Q: The target here is the Activator of Hsp90 ATPase homologue 1/2-like C-terminal domain-containing protein. Its sequence: MSEPIVITRTFAASRERVFDAWTSPADFSTWFGTAAVDVPLDTLRMDVRVGGAWSAVMRLPDGGSIDWAGEYVELDRPSRIAMTMTDRPDQPAGEPLTVDLEEVAGGATRMTMTQRAGEFTPEQREMTMQGWGAFLDVMEGLVAPDGAGVGR
The binder is a 92-residue minibinder. Its starting sequence: GEEEEERREEAMKIIERIRELIEEIKEASEDDEERRRELREEIIRLIIELYRIFRGRGDFFGFIVFIQILIYIEKGNYDEFFELLYNFVFNQ

Folding the sequences together gives this model.
């Protein structure tokens, strides 16, 4: 039995704003794309309801793409999201990723993201946590009061 | 099996080529931005080829490591990116 990957980040934003970052197409396409890869908004489909599907096309630097898909398993706005995510939509998705949002001091939000790791080694788990950090860094800037592209 | 061993051997050839390109970047003049960009673009193409070789599990490991590697390349942290890349291939 392997332990899940648990990532905790605090955002200078309300739970509603962070929840919207995961469920608004404009926000999601922004942070689910780093400087290295792009998720064009017009490829993103999100039926944000329990049982709804989502899909996206991520463009790679060499001109190729990755097709993403999943579905929403739980939605308890503004506190919790459970959704599947796969880069192999021709195969069954794995266990859902879960996002729990808790209000903390100053109106900030502590997000706990939990992902089943399967049979990851400790090194693989650490690498996965570090890699998610890159996307979450973009989200942090996006939801902050004077974040890039939303401030002046 | 035999198919996995062939995949690993193919990946190791790509890794060695990437190491050679990193050495060329380190030897290039700091002012030769075009040469350094060309070498970086070739490394990126090889990294994407590696991702396609190891892609296939819905648990994100390959994708997340791939993104991390691309970010390290953009920062110019070639020794750290190479270590991540080697561990990604070795720990399959």
């Amino acid at each position: 039995m392997s332990e899940p990957i648990v990532i905790t980040r605090t955002f200078a934003a309300s739970r509603e704003r962070v929840f919207d970052a995961w469920t608004s197409p404009a926000d999601f396409s922004t942070w689910f794309g780093t400087a290295a890869v792009d998720v064009p908004l017009d490829t993103l489909r999100m039926d944000v309801r329990v049982g709804g599907a989502w899909s996206a096309v991520m463009r790679l630097p060499d001109g190729g793409s990755i097709d993403w898909a999943g579905e929403y398993v739980e939605l308890d706005r503004p506190s919790r999201i459970a959704m599947t995510m796969t880069d192999r939509p021709d195969q069954p998705a794995g266990e859902p990723l879960t996002v729990d949002l808790e209000e903390v001091a100053g109106g900030a939000t502590r997000m706990t993201m939990t992902q089943r790791a399967g049979e990851f080694t400790p090194e693989q788990r650490e690498m996965t946590m570090q890699g998610w950090g890159a996307f979450l860094d973009v989200m942090e800037g996006l939801v902050a009061p004077d974040g890039a592209g939303v401030g002046r | 099996g035999e198919e996995e061993e062939e995949r690993r051997e193919e990946a190791m050839k790509i890794i060695e080529r990437i190491r050679e390109l990193i050495e060329e970047i380190k030897e290039a003049s700091e002012d030769d931005e075009e040469r350094r960009r060309e070498l970086r673009e070739e490394i990126i193409r090889l990294i994407i080829e590696l991702y396609r070789i190891f892609r296939g599990r819905g648990d994100f490991f390959g994708f997340i490591v791939f993104i991390q590697i691309l970010i390290y390349i953009e920062k110019g942290n070639y020794d750290e990116f190479f270590e991540l890349l080697y561990n990604f291939v070795f720990n399959q």
How does this starting design sit on the target?

A: Mostly through its second and third helices, the loop between them, and part of the fourth helix. In the model, the binder's Ile44 and Ile48 on helix 2 rest against the target's Pro61, with Leu60 and Asp62 also touching Ile48. Tyr51 packs against Ile66 and hydrogen-bonds to Asp87. In the loop, Phe60 lies among Trp68, Met85, Gln115 and Trp132. Helix 3 follows with Phe63, Ile64, Val65 and Ile67 on a largely greasy surface, while Asn87 on helix 4 hydrogen-bonds to Glu123. All of this is computed, not measured: a structure prediction model scores each interface, and every verdict on binding comes from that score.

Q: Start with F61K+G62Y, where the loop runs into helix 3. Characterise the effect of the pair on binding.

A: Binding is predicted to improve, so both edits join the baseline. Phe61 packs on the target's Phe120 and Gln124; Lys61 keeps only Phe120. Position 62 has no steady target contact as either Gly or Tyr. Elsewhere, the binder's Ile69 gains packing on Met127, while Phe66 loses Leu60. These changes don't clearly explain the gain, and since the edits arrive together, neither can be credited alone.

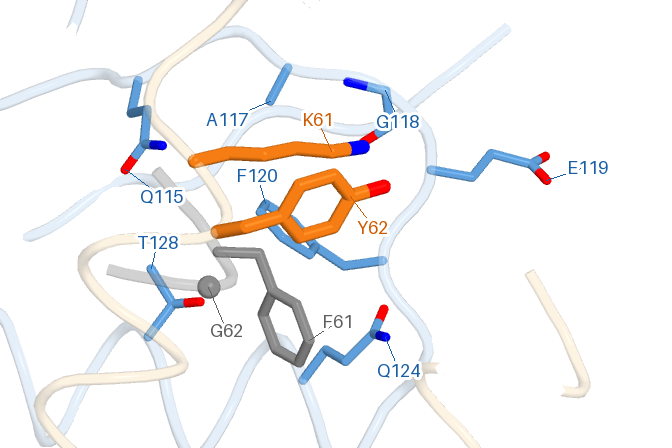
Close-up of F61K+G62Y near the target's Gln115, Glu119, Phe120 and Gln124, with the old side chains in gray, the new ones in orange and the target's residues in blue. Here and below, any dashes link polar atoms that lie close in one sampled model; a bond that most other predictions lack is treated as absent in the text.

Q: Next is V65I, on the target-facing side of helix 3. Is this candidate expected to keep, gain or lose binding?

A: It is likely to gain binding, and Ile65 enters the baseline. Val65 packs on the target's Met127 alone, whereas Ile65 also reaches Phe120, Gln124 and Thr128. Isoleucine is slightly larger and just as greasy, so the likely reason is that it covers more of this surface. Lys61 also picks up a side-chain hydrogen bond to the backbone of the target's Glu119.

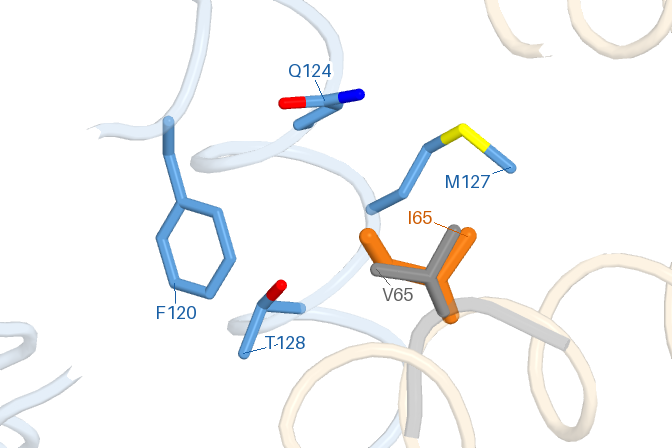
Close-up of V65I with the target's Phe120, Gln124, Met127 and Thr128.

Q: On helix 2 there is E41M. Can it be regarded as beneficial for engagement of the target?

A: No, it is predicted to be inconsequential, and the baseline keeps Glu41. The glutamate has no steady contact with the target, and the methionine only grazes Pro61. A greasy side chain with so little to touch probably has little to add.

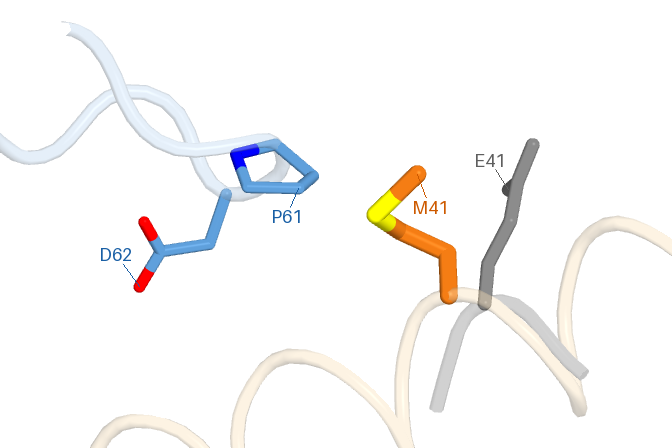
Close-up of E41M with the target's Pro61 and Asp62.

Q: Consider Q92N, at the binder's C-terminal end. Does this candidate show enhanced affinity over the baseline?

A: No, the predicted affinity is comparable, so Gln92 stays. Both side chains are polar amides, and each makes only slight contact with the target's Gln124. The binder's Arg45 loses its packing on Asp62, apparently at no real cost. The swap is conservative and the contact is weak to begin with, which fits the flat result.

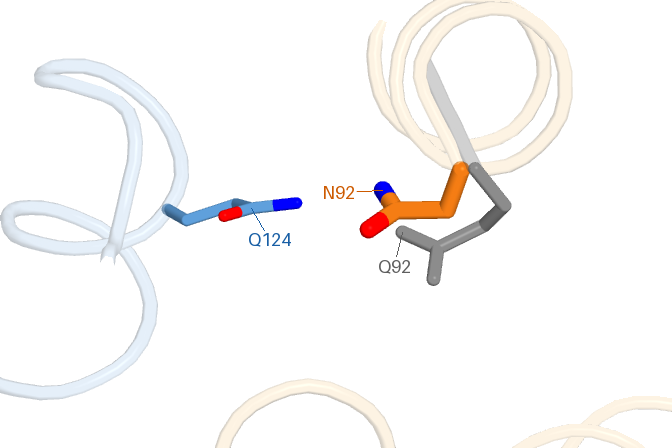
Close-up of Q92N with the target's Gln124.

Q: Now R55L, in the loop after helix 2. Characterise its effect on binding.

A: Binding is predicted to suffer, and Arg55 is kept. The arginine packs along the target's Arg88 despite their like charges. Leu55 has no steady contact at all. Lys61 also loses its hydrogen bond to the Glu119 backbone, and Ile65 loses Thr128, though Tyr62 gains packing on Phe120. The shorter leucine probably can't replace the reach of the arginine, so removing a like-charge pair brings no benefit here.

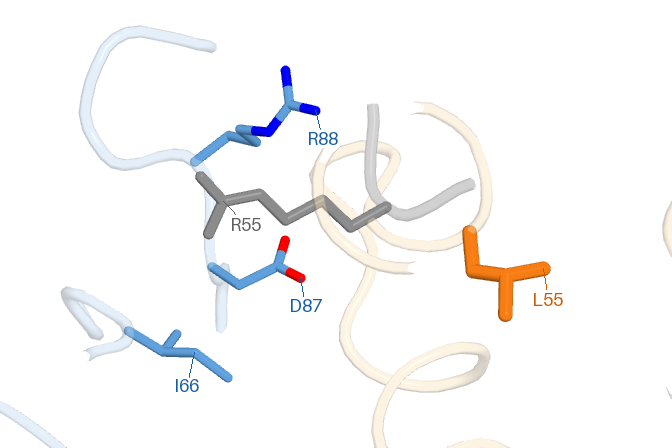
Close-up of R55L with the target's Ile66, Asp87 and Arg88.

Q: A little further along the same loop is G58A. Is the candidate expected to keep, gain or lose binding?

A: It is likely to lose binding, so Gly58 remains in the baseline. The glycine's backbone hydrogen-bonds to the target's Thr86. Ala58 gives up that bond and packs on Ala93 instead. The binder's Arg52 trades a hydrogen bond to the Ser65 backbone for a salt bridge with Asp62. The added methyl group may simply be too much where the two chains run so close.

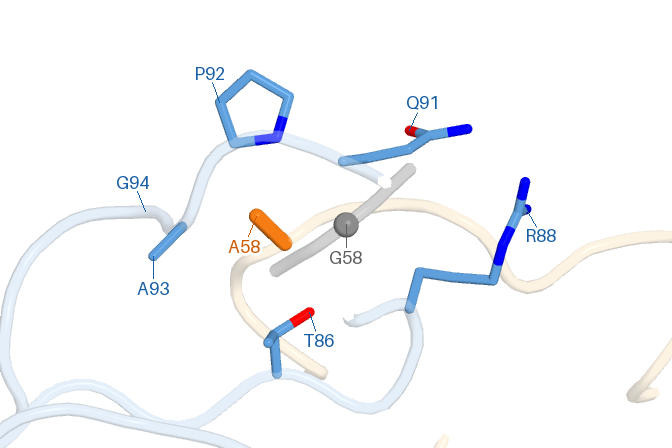
Close-up of G58A with the target's Thr86, Arg88, Ala93 and Gly94.

Q: Take G56E+Q92N, which pairs a loop edit with one at the C-terminal end. Can it be regarded as beneficial?

A: No, it is predicted to be detrimental, and neither edit is adopted. Gly56 lies lightly against the target's Arg88 and Gln91, while the backbone of Glu56 hydrogen-bonds to Arg88. In exchange, Gly58 loses its backbone bond to Thr86 and Lys61 its bond to the Glu119 backbone. Residue 92 still makes only slight contact with Gln124. Because Q92N alone leaves this same baseline unaltered, the drop points to G56E, perhaps because a larger residue disturbs the neighbouring loop.

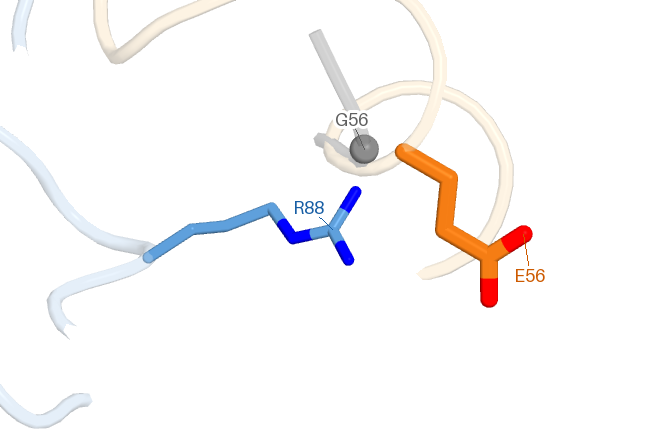
Close-up of G56E with the target's Arg88.

Q: Back to position 61 for K61R, which keeps the positive charge. Does this candidate show enhanced affinity over the baseline?

A: No, its predicted affinity is diminished, and Lys61 stays. The lysine packs on the target's Ala117 and Phe120 and hydrogen-bonds to the Glu119 backbone. Arg61 touches more, adding Gln115 and Arg116, and its hydrogen bonds move to the backbones of Arg116 and Ala117. Meanwhile Arg52 loses its bond to the Ser65 backbone and Gly58 its bond to Thr86. A likely drawback is that the bulkier arginine settles against Arg116, which is also positive.

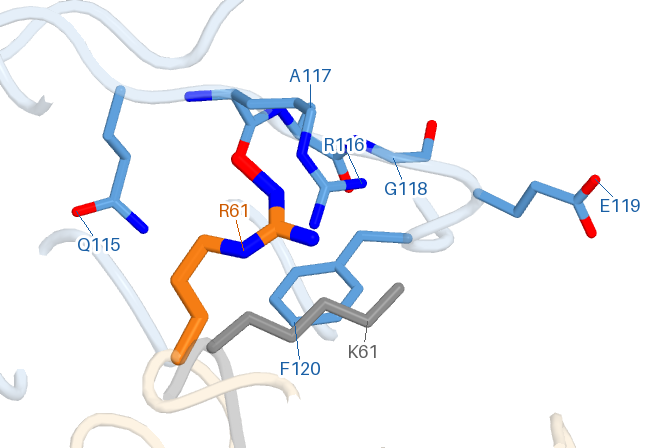
Close-up of K61R with the target's Gln115, Arg116, Ala117, Glu119 and Phe120.

Q: Helix 2 carries Y51K. Characterise its effect on binding.

A: Binding is predicted to suffer badly, and Tyr51 stays. The tyrosine packs on the target's Ile66 and hydrogen-bonds to Asp87. With Lys51, the model no longer settles on a trustworthy placement of the binder, so no new contacts can be read. Lysine's positive charge might seem suited to Asp87, but it has no aromatic ring to cover Ile66, which may be what costs so much.

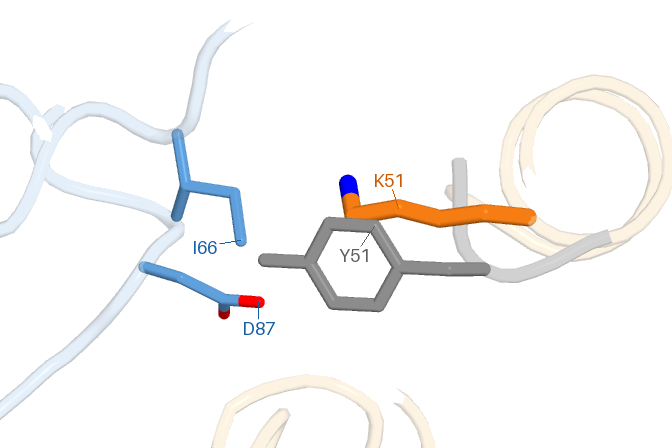
Close-up of Y51K with the target's Ile66 and Asp87.

Q: Beyond helix 4, there is N91A. Is the candidate expected to keep, gain or lose binding?

A: It is likely to keep it, with no clear change either way, so Asn91 remains. The asparagine has no steady target contact in the baseline, and Ala91 only brushes Thr121 and Gln124. The backbone of Gly56 gains a hydrogen bond to Arg88, without a visible benefit. Trimming a side chain that does little at the interface plausibly changes little.

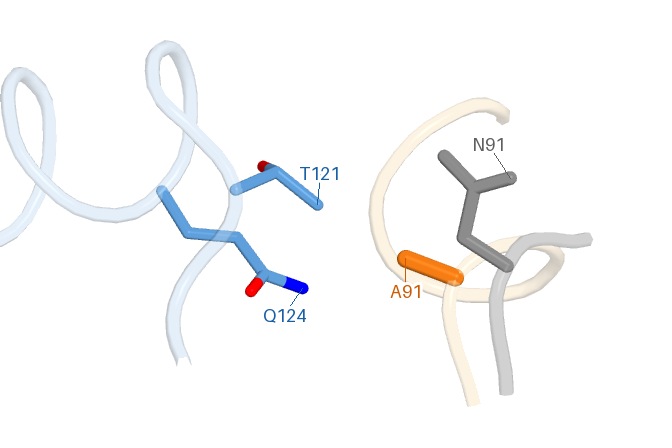
Close-up of N91A with the target's Thr121 and Gln124.

Q: On helix 4 itself, N87D swaps a neutral amide for an acid. Can it be regarded as beneficial?

A: Yes, it is predicted to be beneficial, and Asp87 joins the baseline. The local chemistry does not explain this: Asn87 lies lightly against the target's Glu123, whereas Asp87 brings a second negative charge close to it. Elsewhere, the binder's Gln68 gains a hydrogen bond to the Gly131 backbone and Leu84 packs on Gln124, while Arg45 loses Asp62. Those gains may contribute, but the cause stays open.

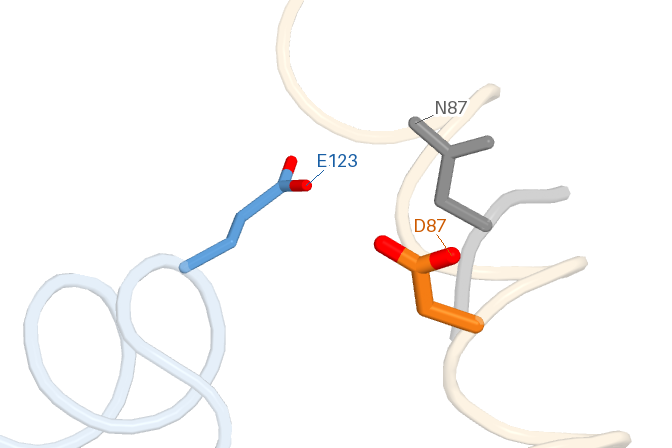
Close-up of N87D with the target's Glu123.

Q: Then E74K+F90Q, with one edit late in helix 3 and the other near the end of helix 4. Does this candidate show enhanced affinity over the baseline?

A: No, its predicted affinity is diminished, and both original residues are kept. Glu74 has no steady target contact, while Lys74 hydrogen-bonds to the Ala35 backbone. Position 90 touches nothing steadily as Phe or Gln. Lys61 and Gln68 lose their hydrogen bonds to the backbones of Glu119 and Gly131, and Leu84 loses Gln124. Those losses fit the weaker result, but the pair alone can't show which edit is responsible.

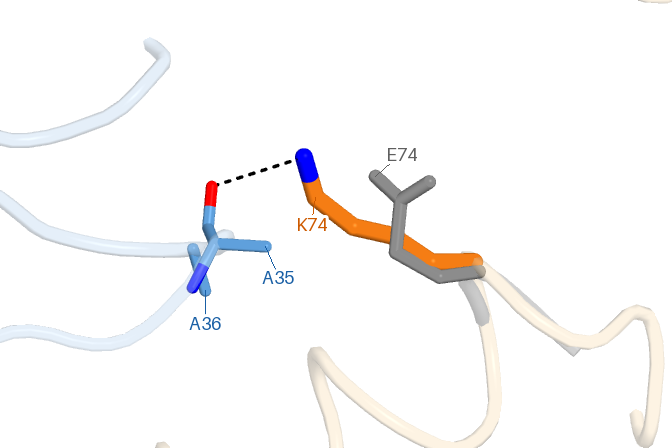
Close-up of E74K with the target's Ala35 and Ala36.

Q: In the middle of helix 3 is Q68F. Characterise its effect on binding.

A: Binding is predicted to suffer, and Gln68 stays. The glutamine packs on the target's Met127 and Gln130, and also hydrogen-bonds to Gln130 and to the Gly131 backbone. Phe68 keeps the packing but has no polar group to make either bond. That loss is the likely reason. The binder's Tyr72 also loses its contacts with Met127 and Gln130.

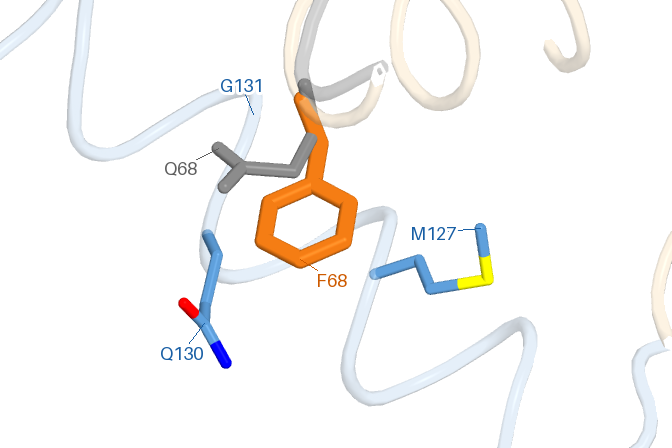
Close-up of Q68F with the target's Met127, Gln130 and Gly131.

Q: What of E74K by itself? Is it expected to keep, gain or lose binding?

A: It is likely to keep binding, about level with the baseline, which retains Glu74. Lys74 comes only lightly against the target's Ala35 and Ala36, where Glu74 has no steady contact. Reversing the charge seems to matter little at this edge. As the paired candidate was weaker against this same baseline, suspicion shifts to F90Q, or to the two edits acting together.

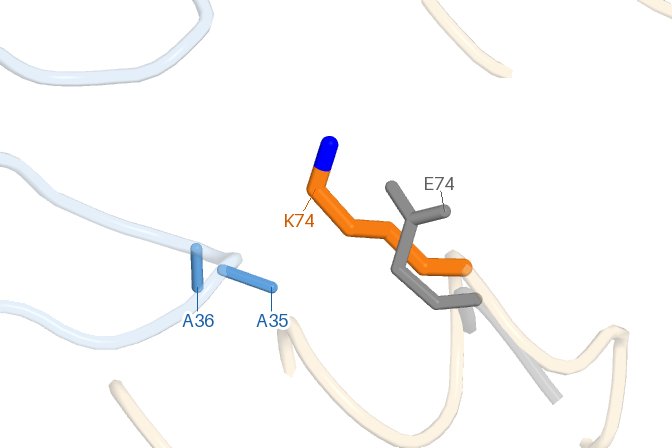
Close-up of E74K alone with the target's Ala35 and Ala36.

Q: Helix 4 also offers L85A. Can it be regarded as beneficial for engagement?

A: No, it is predicted to be detrimental, and Leu85 is kept. Neither side chain has a steady target contact, so the effect must be indirect. Asp87 gains a hydrogen bond to Thr121 and packing on it, while Lys61 loses the Glu119 backbone. Leucine is larger and greasier than alanine, so it may help hold the binder's own helices together, though the contacts cannot confirm that.

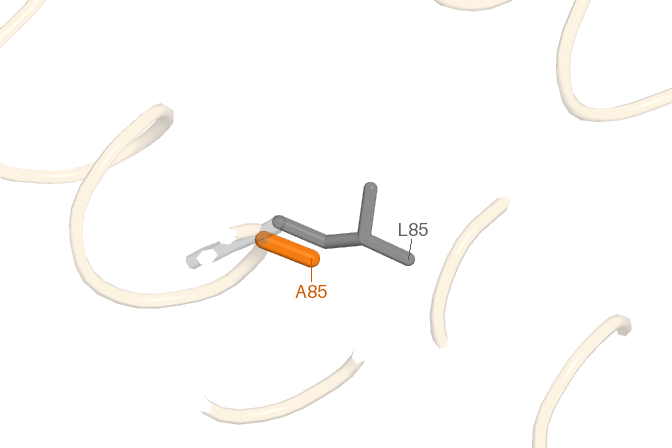
Close-up of L85A, with no target residue near enough to be drawn.

Q: I64P+Q68F places two edits on helix 3. Does this candidate show enhanced affinity over the baseline?

A: No, its predicted affinity is diminished, and neither edit is taken up. Ile64 packs on the target's Thr128, Gly131, Trp132 and Phe135; Pro64 keeps all but Phe135. Phe68 again packs on Met127 and Gln130 without the glutamine's hydrogen bonds. Lys61 also loses its bond to the Glu119 backbone. Q68F is already unfavourable alone, so this result cannot show what I64P does by itself.

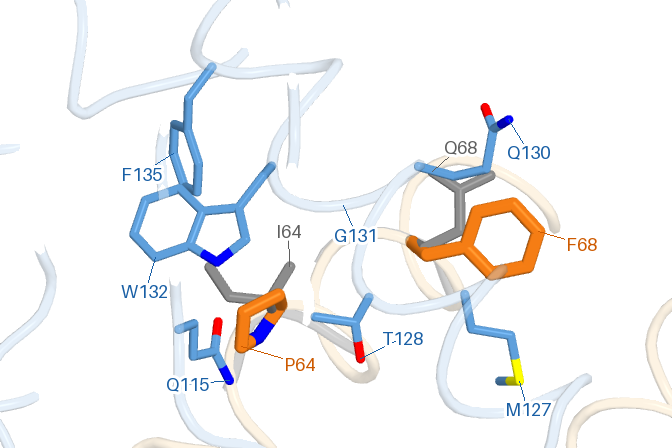
Close-up of I64P+Q68F with the target's Met127, Thr128, Gln130, Gly131, Trp132 and Phe135.

Q: Position 51 again, this time with Y51V. Characterise its effect on binding.

A: Binding is predicted to suffer badly, and Tyr51 is retained. As with lysine, the model gives no dependable placement for the binder. Valine is greasy enough for the target's Ile66, but it is small and cannot hydrogen-bond to Asp87 through its side chain. Lysine and valine both lack an aromatic ring bearing a hydroxyl, which is probably what this spot needs. Neither candidate separates the ring's share from the hydroxyl's.

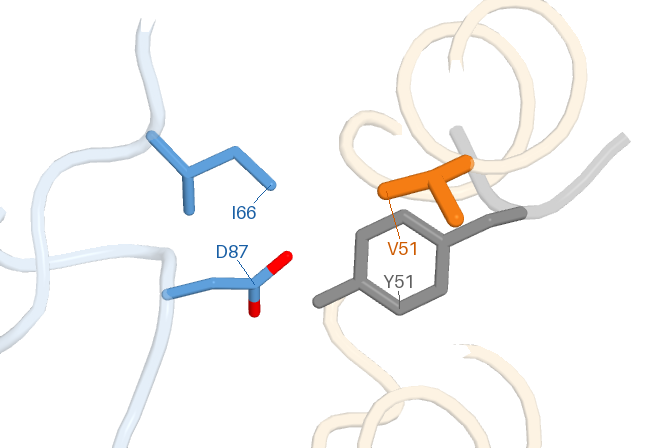
Close-up of Y51V with the target's Ile66 and Asp87.

Q: And K61R once more, now that Asp87 is in the baseline. Is it expected to keep, gain or lose binding?

A: It is likely to lose binding, as it is without Asp87, and Lys61 stays. Arg61 packs on the target's Gln115, Arg116 and Phe120 and hydrogen-bonds to the Arg116 backbone, giving up Ala117 and the Glu119 backbone. It again sits close to Arg116, and that like charge remains the plausible reason. Phe63 also loses Phe32, Gln68 the Gly131 backbone, and Leu70 Ala36.

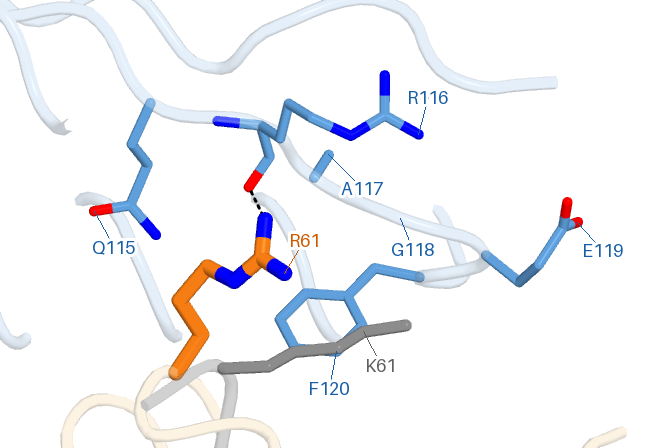
Close-up of K61R in the baseline carrying Asp87, with the target's Gln115, Arg116, Ala117, Glu119 and Phe120.

Q: Which design is the overall best, and how does it compare with the start?

A: It is the baseline carrying F61K, G62Y, V65I and N87D, and it is predicted to bind far better than the starting design. Its modelled placement on the target is confident, though whether it binds in reality is unknown.
The best design's sequence: GEEEEERREEAMKIIERIRELIEEIKEASEDDEERRRELREEIIRLIIELYRIFRGRGDFKYFIIFIQILIYIEKGNYDEFFELLYDFVFNQ

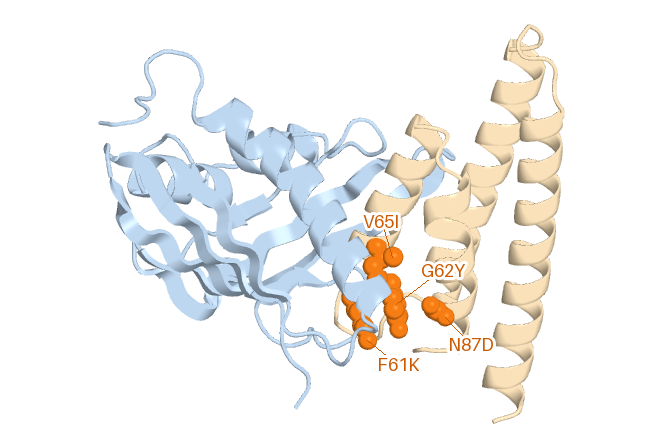
The whole final complex, with the target in pale blue, the binder in pale orange and the side chains that differ from the start as orange spheres.

Q: What, then, does this target want from a binder?

A: The predictions favor a greasy core with polar contacts placed around it. Ile44 and Ile48 cover Leu60 and Pro61, while Phe60 and Phe63 fill the area around Trp68, with Met85 and Trp132 beside Phe60 and Met58 and Phe135 beside Phe63. Those four binder positions are never varied, so their importance is read from contacts alone. At 65, a branched aliphatic side chain suits the surface around Met127, and isoleucine is favored over valine.

Tyr51 is the most sensitive position tested. Keep the tyrosine, which offers both a ring for Ile66 and a hydrogen bond to Asp87. Keep Gln68 as well, since phenylalanine there holds its packing but loses its hydrogen bonds, and is unfavorable both alone and alongside I64P. At 55, the long arginine is favored over leucine, even beside Arg88. At 61, lysine is favored over arginine in both baselines tried, probably because arginine crowds Arg116. Lysine's advantage over the original phenylalanine is less certain, because it arrives with G62Y.

In the loop, leave Gly58 alone, and be wary of bulk at Gly56, where the evidence comes from a pair but points to G56E. Asp87 is favored over asparagine despite lying near Glu123, so treat it as an observation without a settled explanation. Residues that never touch the target can still matter: shortening Leu85 is unfavorable, and replacing Phe90 is suspect. By contrast, the single edits tried at 41, 74, 91 and 92 change little, which makes those positions poor places to look for large gains with similar swaps. Above all, avoid trading a specific hydrogen bond for plain greasy bulk, and don't assume that more contacts mean stronger predicted binding.